Designing an antibody against a Priestia minor capsid protein

How does an antibody grip a surface where charges, exposed backbone and hydrophobic side chains lie close together? Polar groups need new partners when they lose their water, while nonpolar groups need a close fit. That is the problem posed by this site on a minor capsid protein from Priestia, whose sequence here may represent a single domain. All structures and binding outcomes below come from computed models, not measurements.

Target: MSIQDFIKFLKSFVSTPLYPNAFPATAPKQSIMVEVGQGLGSRGSISDVTLTLTVRAEQMGKAESISKDVINKLDGLTDEPIGESGQIVLIKSQQLVPSYLGKSDSDNHYYMNNFRVLVND

Starting antibody variable domains: VH: QVQLRESGPGLVKPSQTLSLTCTVSGDSNPKYSKSWNWIRQRPGRGLEWIGYISYRGYTRYNPSLRSRIAISLETAKNQLSLRLSSVSAADTAIYYCARLVSYISEESYYSYFDFWGQGTLVTVSS VL: DIQMTQSPSSLSASVGDRVTITCRASHNIDDQLNWYQQKPGKAPKLLIYAASKLQSGVPSRFSGSGSRTDFTLTISSLQPEDFAAYYCQQNLRYLRTFGQGTRLEIK

Modelled complex:
Amino acid sequence: MSIQDFIKFLKSFVSTPLYPNAFPATAPKQSIMVEVGQGLGSRGSISDVTLTLTVRAEQMGKAESISKDVINKLDGLTDEPIGESGQIVLIKSQQLVPSYLGKSDSDNHYYMNNFRVLVND
Amino acid sequence: QVQLRESGPGLVKPSQTLSLTCTVSGDSNPKYSKSWNWIRQRPGRGLEWIGYISYRGYTRYNPSLRSRIAISLETAKNQLSLRLSSVSAADTAIYYCARLVSYISEESYYSYFDFWGQGTLVTVSS
Amino acid sequence: DIQMTQSPSSLSASVGDRVTITCRASHNIDDQLNWYQQKPGKAPKLLIYAASKLQSGVPSRFSGSGSRTDFTLTISSLQPEDFAAYYCQQNLRYLRTFGQGTRLEIK
Repeated sequence: MSIQDFIKFLKSFVSTPLYPNAFPATAPKQSIMVEVGQGLGSRGSISDVTLTLTVRAEQMGKAESISKDVINKLDGLTDEPIGESGQIVLIKSQQLVPSYLGKSDSDNHYYMNNFRVLVND
Repeated sequence: QVQLRESGPGLVKPSQTLSLTCTVSGDSNPKYSKSWNWIRQRPGRGLEWIGYISYRGYTRYNPSLRSRIAISLETAKNQLSLRLSSVSAADTAIYYCARLVSYISEESYYSYFDFWGQGTLVTVSS
Repeated sequence: DIQMTQSPSSLSASVGDRVTITCRASHNIDDQLNWYQQKPGKAPKLLIYAASKLQSGVPSRFSGSGSRTDFTLTISSLQPEDFAAYYCQQNLRYLRTFGQGTRLEIK
């Protein structure tokens, strides 16, 4: 299951632009960085990964609102398709509320959400 | 408390389409860790999973029935539907709707059918 | 497809007996096995999940064991209300499959 598979999956749920691993210079000010990390290990055909979504916006309230919407849309998803033949067994938010990471020199505000994702591929 | 209730005609003629509705009540958060499933039990036989529909409308079906099944979800009405086309006597069964829930712990995950409807008997006969 | 085979198909026992029902998976399913009880005229009810975990409200005389392909449901001291059919169900693949069932009759 590639980061591109996760990006395609996430586009079904959020409209804010998504980018793998970094915010490119051409990215809109209101955008989301997607990172995929190792979770607690694999069990049989089940992959356990960490999905980290970092939301950026010029206004703190907007960044927070987008981050909360992402949690609401992803937390608790089950039996959803991902990739060519994969299935989301469960997405579980690791947080009740988004984590504020601070403000950049460019006056962008950052919120981070971590999810545990179980994928049956 | 969550309740599921199947409804539909008890008698269907061969070659027709069986149509059932499951009404879900008392589920304040229908998305969370859930999918909606149809399961049947033919006379003298065990339980047979028919298929599911996810919150977003994604469906997967038992391969043995796939060409004849359509499952749909109307979230605004809290209703799950099953259509099974070209029925025969082999489709005579009690049909259940059931909620699959999924949980994760620090060391494991698990899913199971926590709430079931009462079941509705459908007889396929001329 | 993951096939689930239960044994025995039916069983007669007396109140107080220790009863075991086995379930065998055609593939390794780790601990992803559930046990359901179905009383006559009723929908199935969850007893055991994740092979060995007891659902809330289920009497402690019920227990589950096993992993990978071989699983057992045990009733340590059979009661009259335990007359029912018992089904195992694999939880690893989207194609959820049940064992064919074991009918338990009280002598």

Residues are numbered sequentially along each chain, rather than by an antibody convention. Each trial modifies the running best, initially the starting design, and is compared with it.

Problem: With heavy-chain Ile104→Leu and light-chain Leu92→Asn, would the antibody lose grip on the target?

Solution: No, its predicted grip tightens greatly, and this becomes the running best. In CDR-L3, Asn92 keeps leucine's packing on target Ile46 and backbone hydrogen bond to Asn120, while adding hydrogen bonds to Ser45 and the Arg43 backbone. An amide plausibly suits this loop's exposed polar groups. In CDR-H3, Leu104 still meets target Lys92 and Arg116 but leaves Leu90 and Leu118. Neither replacement is tested alone, so the credit is shared.

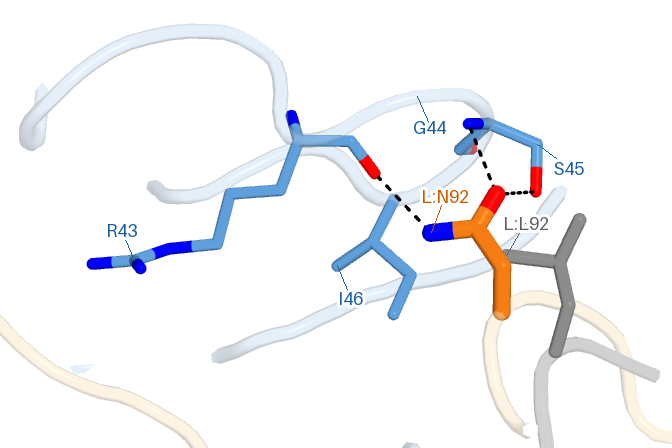
Light-chain Leu92→Asn beside target Arg43 to Ile46, with the old side chain gray, the new one orange and target residues blue. Throughout, dashed lines are the polar contacts of just the one model drawn; some don't hold up in repeat predictions, and the text doesn't count them.

Problem: Does heavy-chain Leu100→Phe reduce affinity for the target?

Solution: Yes, predicted affinity decreases, so Leu100 stays. Either residue only grazes target Asp79. However, heavy-chain Glu106 loses its backbone hydrogen bond to target Arg116, and heavy-chain Tyr109 leaves target Val89 and Leu90. The larger ring may disturb CDR-H3.

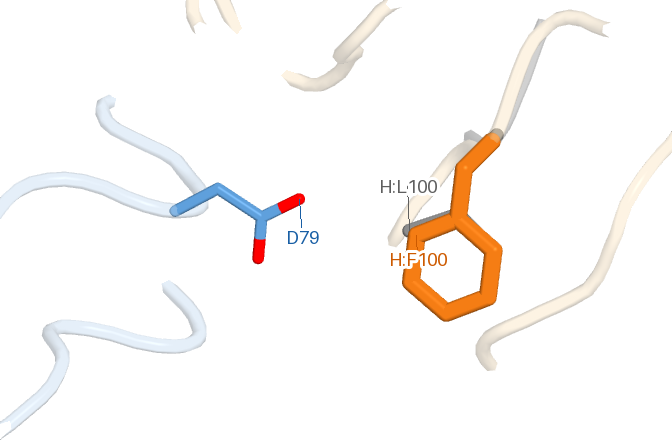
Heavy-chain Leu100→Phe near target Asp79.

Problem: Are heavy-chain Tyr58→Phe and Ser105→Gly worth making?

Solution: Probably not; binding is predicted to fall, and both are dropped. In CDR-H2, Phe58 packs on target Pro81 as tyrosine does. Gly105 gives up serine's faint contact with target Arg116, and neighboring Glu106 loses its bond to that arginine. Glycine may loosen CDR-H3, though the missing tyrosine hydroxyl could also matter.

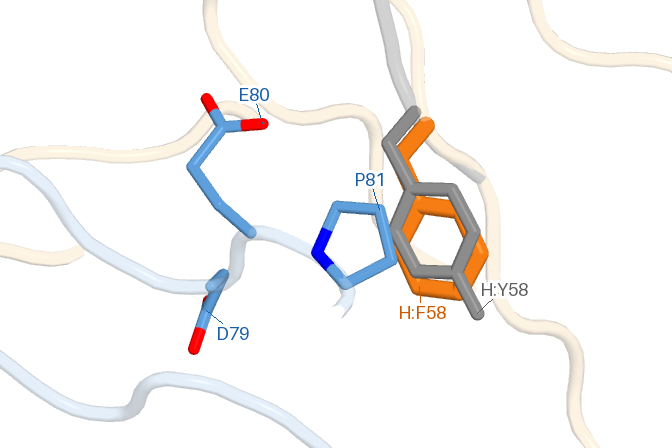
Heavy-chain Tyr58→Phe beside target Asp79, Glu80 and Pro81.

Problem: Assume heavy-chain Lys34→Ile and Arg56→Tyr are introduced. Is binding predicted to drop?

Solution: Yes, it is predicted to drop, and the running best stands. Position 34, in CDR-H1, only brushes target Gly76 and Thr78 either way. Tyr56 preserves arginine's contacts with target Phe13 and Glu80 and adds Leu77, while heavy-chain Tyr52 loses its hydrogen bond to target Gln87. Removing positive charges near an acidic strand may outweigh the extra packing.

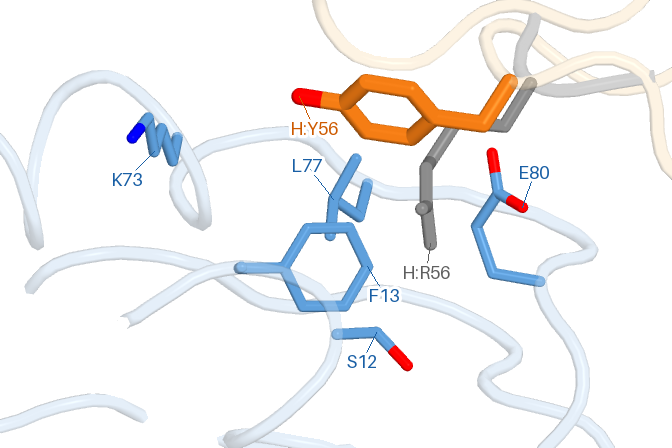
Heavy-chain Arg56→Tyr beside target Phe13, Leu77 and Glu80.

Problem: If heavy-chain Ser54→Arg and Tyr58→Leu go in, does binding go down?

Solution: Yes, predicted binding drops sharply, and neither is kept. In CDR-H2, Ser54 packs on target Asp79 and hydrogen-bonds to Glu80, whereas Arg54 reaches Gly76, Leu77 and Thr78. Leu58 trades target Pro81 for Phe13. The antibody shifts, breaking CDR-H1 hydrogen bonds to target Asn72, Gly76 and Asp79. Arginine may be too long here, despite its favorable charge.

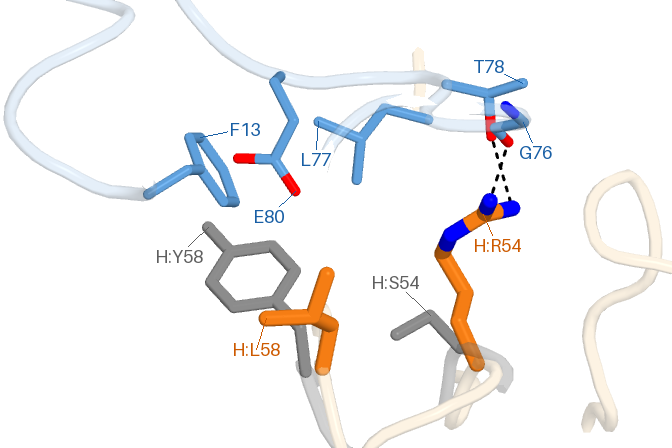
Heavy-chain Ser54→Arg and Tyr58→Leu near target Phe13, Gly76, Thr78 and Glu80, with the old binder laid onto the new pose.

Problem: Would a heavy-chain Tyr103→Leu variant lose grip on the target?

Solution: Yes, its modeled grip loosens greatly, so Tyr103 remains. Both side chains merely skim target Leu90, although heavy-chain Tyr109 loses its packing there. The contacts hardly explain so large a loss; the ring may support CDR-H3's shape.

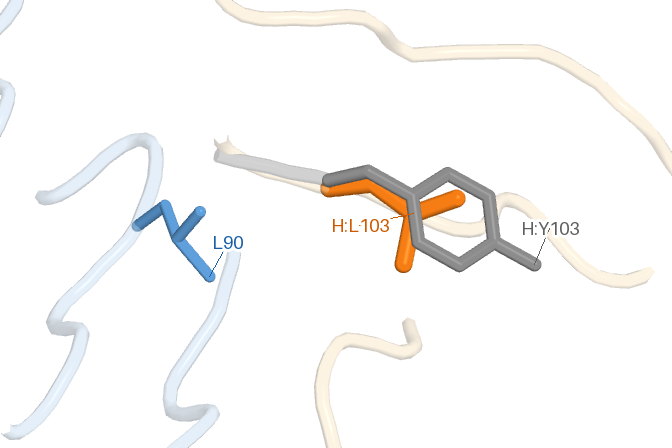
Heavy-chain Tyr103→Leu near target Leu90.

Problem: Do heavy-chain Tyr52→Glu and light-chain Asn92→Leu reduce affinity?

Solution: Yes, predicted affinity decreases steeply, and the pair is discarded. The model cannot place this variant reliably, so its contacts are unknown. In the running best, Tyr52 packs on target Asp79 and hydrogen-bonds to its backbone and to Gln87. Glutamate could repel Asp79, while leucine lacks the amide with which Asn92 engages the target loop.

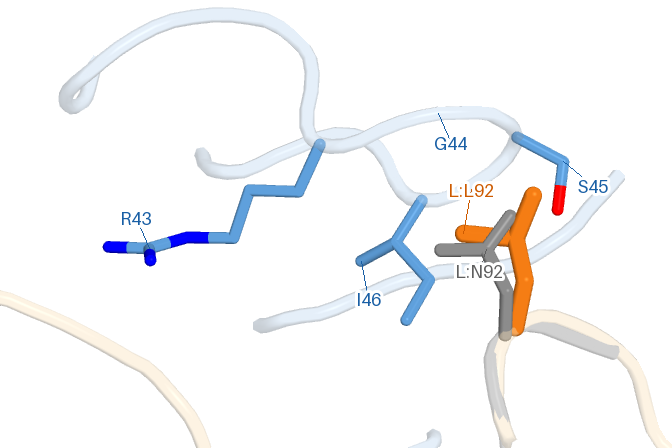
Light-chain Asn92→Leu beside target Arg43 to Ile46, with the variant laid onto the earlier design's pose.

Problem: Is it worth combining heavy-chain Ser54→Asn and Leu104→Glu with light-chain Asn92→Leu?

Solution: Probably not; a large fall in binding is predicted, and none is kept. Asn54 retains a hydrogen bond to target Glu80 and adds bonds to the Thr78 and Asp79 backbone. Glu104 gains a salt bridge with target Arg116. Leu92, however, loses the hydrogen bonds to target Arg43 and Ser45. New polar contacts must pay for shedding water, and these apparently fail to offset the losses.

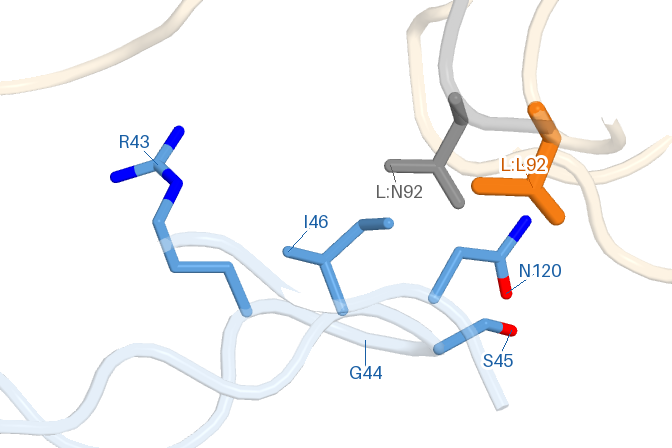
Light-chain Asn92→Leu beside target Arg43 to Ile46 and Asn120.

Problem: Suppose heavy-chain Tyr32→Arg and Ser102→Asn are made with light-chain Tyr94→Val. Is binding predicted to drop?

Solution: Yes, a drop is predicted, and the running best is unchanged. In CDR-H1, Arg32 exchanges tyrosine's contacts with target Gly76 and Lys92 for hydrogen bonds to Asn72 and Asp75. Asn102 adds a hydrogen bond to target Thr78, and Val94 engages Gln87 and Asn120 more closely. Yet heavy-chain Ser35 and Tyr52 lose contacts with target Asp79, which may be the greater cost. No single replacement can be blamed.

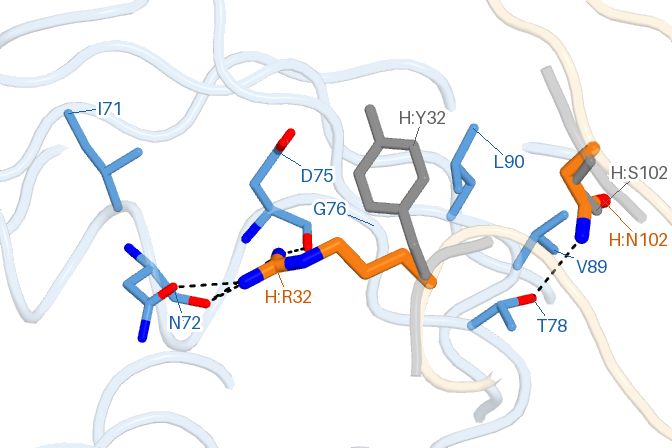
Heavy-chain Tyr32→Arg and Ser102→Asn near target Asn72, Asp75, Gly76, Thr78 and Leu90.

Problem: With heavy-chain Arg56→Phe and Tyr58→Val, does binding go down?

Solution: Yes, predicted binding goes far down, and both are set aside. No dependable pose emerges. The original residues cover target Phe13, Glu80 and Pro81, so losing both a charge near Glu80 and a ring against Pro81 may undermine CDR-H2's hold.

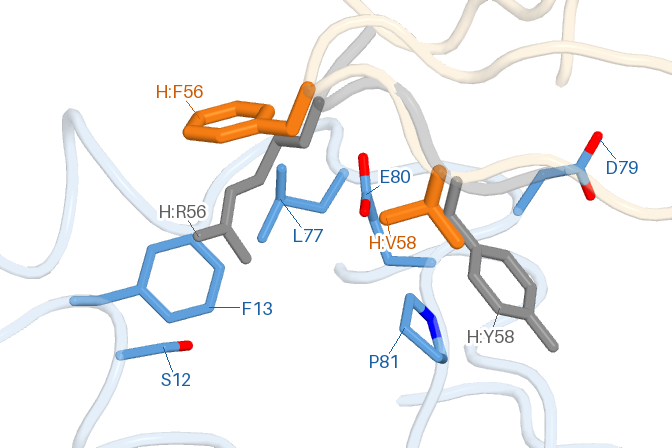
Heavy-chain Arg56→Phe and Tyr58→Val near target Phe13, Glu80 and Pro81, with the variant laid onto the earlier design's pose.

Problem: Would light-chain Asn92→Pro and Arg93→Ile cost the antibody its grip?

Solution: Yes, the predicted grip is much looser, and neither carries forward. Pro92 abandons the hydrogen bonds to target Arg43, Ser45 and Asn120, only grazing Gln87 and Val89. Ile93 leaves arginine's place against target Ser45 and takes over the Ile46 and Asn120 contacts. Proline has neither a side-chain amide nor a backbone NH, which probably hurts against this loop.

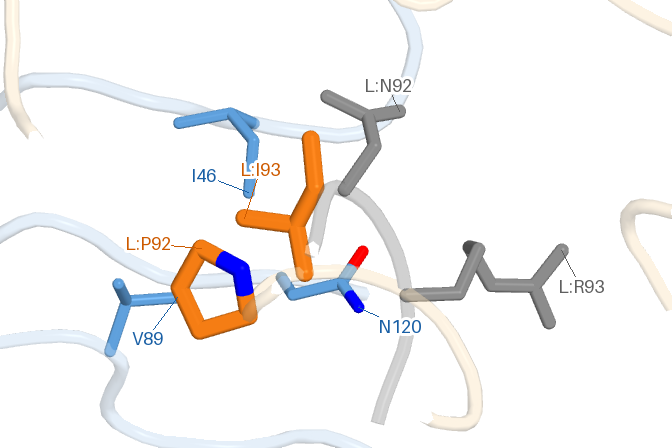
Light-chain Asn92→Pro and Arg93→Ile near target Ile46, Val89 and Asn120, with the old binder laid onto the new pose.

Problem: Does heavy-chain Tyr52→Gly reduce affinity?

Solution: Yes, computed affinity decreases greatly, so Tyr52 stays. The variant has no trustworthy pose. Glycine offers no ring to pack on target Asp79 and no hydroxyl for hydrogen bonding. Made alone, this replacement suggests that the tyrosine anchors the interface, consistent with the glutamate trial.

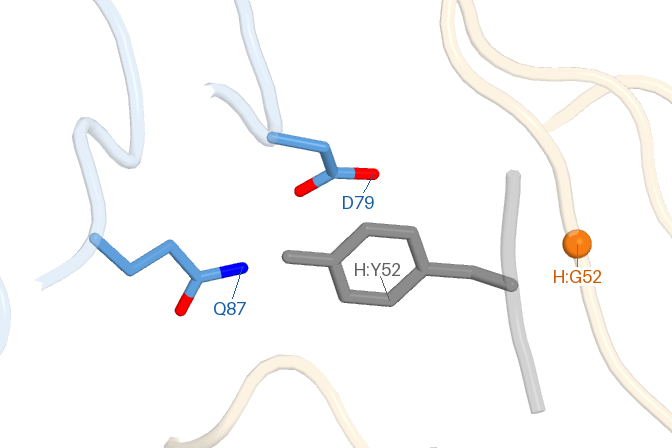
Heavy-chain Tyr52→Gly near target Asp79 and Gln87.

Problem: Is light-chain Asp30→Thr worth making?

Solution: Probably not; binding is predicted to fall steeply, and Asp30 is retained. Both residues pack on target Arg43 from CDR-L1, but threonine cannot complement its positive charge. Light-chain Asn92 also loses its bond to the Arg43 backbone, and CDR-H3 loses contacts with target Leu90 and Arg116. The aspartate may help position the target loop.

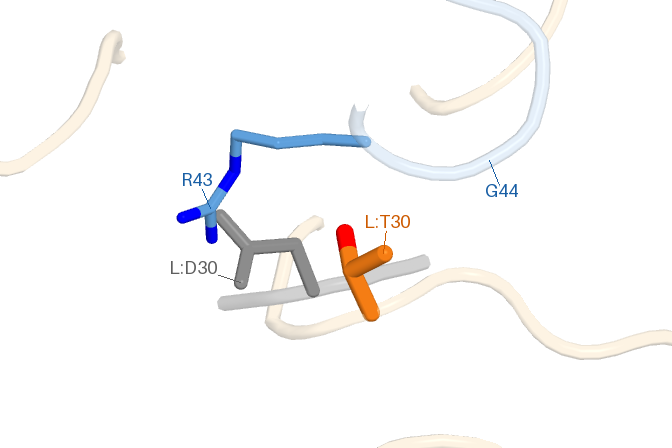
Light-chain Asp30→Thr beside target Arg43 and Gly44.

Problem: Assume heavy-chain Tyr109→Phe is introduced. Is binding predicted to drop?

Solution: No, it is predicted to rise, making this the running best. The CDR-H3 ring still packs on target Arg43, Val89, Leu90 and Leu118, though no longer on Ile46, and heavy-chain Tyr52 loses its bond to the target Asp79 backbone. No new contact explains the gain. Tyr109 makes no hydrogen bond to the target, so removing its hydroxyl may ease burial in this largely hydrophobic patch.

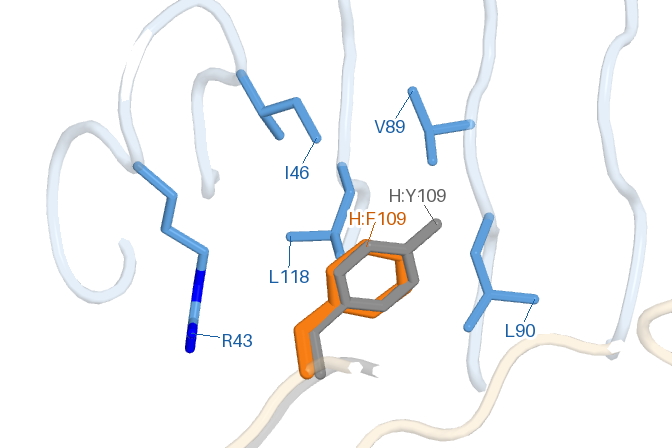
Heavy-chain Tyr109→Phe among target Arg43, Ile46, Val89, Leu90 and Leu118.

Problem: If heavy-chain Pro30→Ser and Ser102→Asn go in with light-chain Gln32→Ile, does binding go down?

Solution: No, predicted binding goes up, and all three are kept. Asn102 retains serine's packing on target Leu90, adds Thr78 and hydrogen-bonds to the Val89 backbone. Ile32 newly brushes target Arg43 and Ile46, while neither Pro30 nor Ser30 steadily touches the target. Heavy-chain Tyr52 regains its bond to target Asp79 but loses the one to Gln87. Asparagine's longer reach may help, but it also appears in an earlier losing combination and cannot take sole credit.

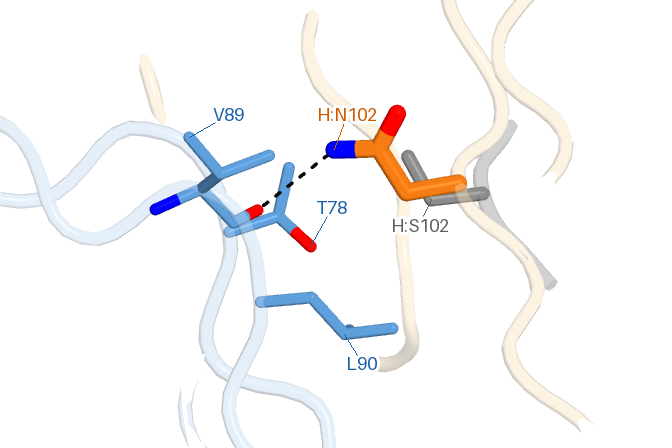
Heavy-chain Ser102→Asn beside target Thr78, Val89 and Leu90.

This design is the best overall, with a confidently modeled interface and predicted binding far better than the start. It carries heavy-chain Pro30→Ser, Ser102→Asn, Ile104→Leu and Tyr109→Phe, plus light-chain Gln32→Ile and Leu92→Asn.

Final design: VH: QVQLRESGPGLVKPSQTLSLTCTVSGDSNSKYSKSWNWIRQRPGRGLEWIGYISYRGYTRYNPSLRSRIAISLETAKNQLSLRLSSVSAADTAIYYCARLVNYLSEESFYSYFDFWGQGTLVTVSS VL: DIQMTQSPSSLSASVGDRVTITCRASHNIDDILNWYQQKPGKAPKLLIYAASKLQSGVPSRFSGSGSRTDFTLTISSLQPEDFAAYYCQQNNRYLRTFGQGTRLEIK

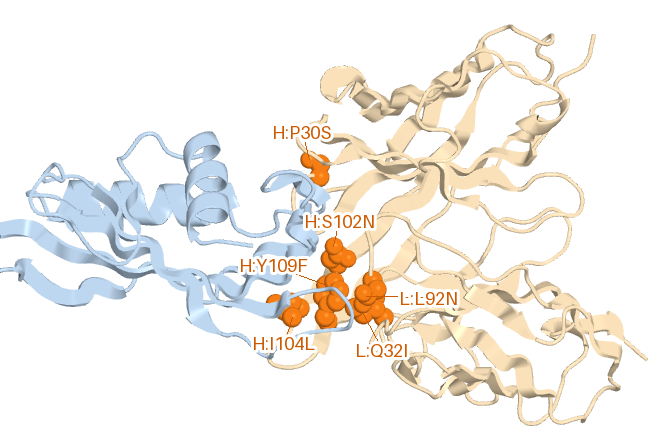
The whole final complex, with the target pale blue, the binder pale orange and side chains that differ from the start as orange spheres.

What, then, does this target want? Along its strand from Asp79 to Pro81, the predictions favor keeping heavy-chain Tyr52 and Tyr58 for aromatic packing, Ser35 and Ser54 as small hydrogen-bonding partners, and positive charge from heavy-chain Arg56 and light-chain Arg96, the latter forming a salt bridge with Asp79. Against the target loop from Arg43 to Ile46, they favor an amide at light-chain 92 and an acid at light-chain 30. Over target Val89 and Leu118, they favor a nonpolar ring at heavy-chain 109, with Asn102 and Leu104 nearby, although those two are supported only in combinations.

The predictions argue against removing heavy-chain Tyr52 or light-chain Asp30 and, less directly, against leucine or proline at light-chain 92 and larger residues at heavy-chain 54. They also favor preserving heavy-chain Leu100 and Tyr103, which make little contact with the target but may hold CDR-H3 in shape.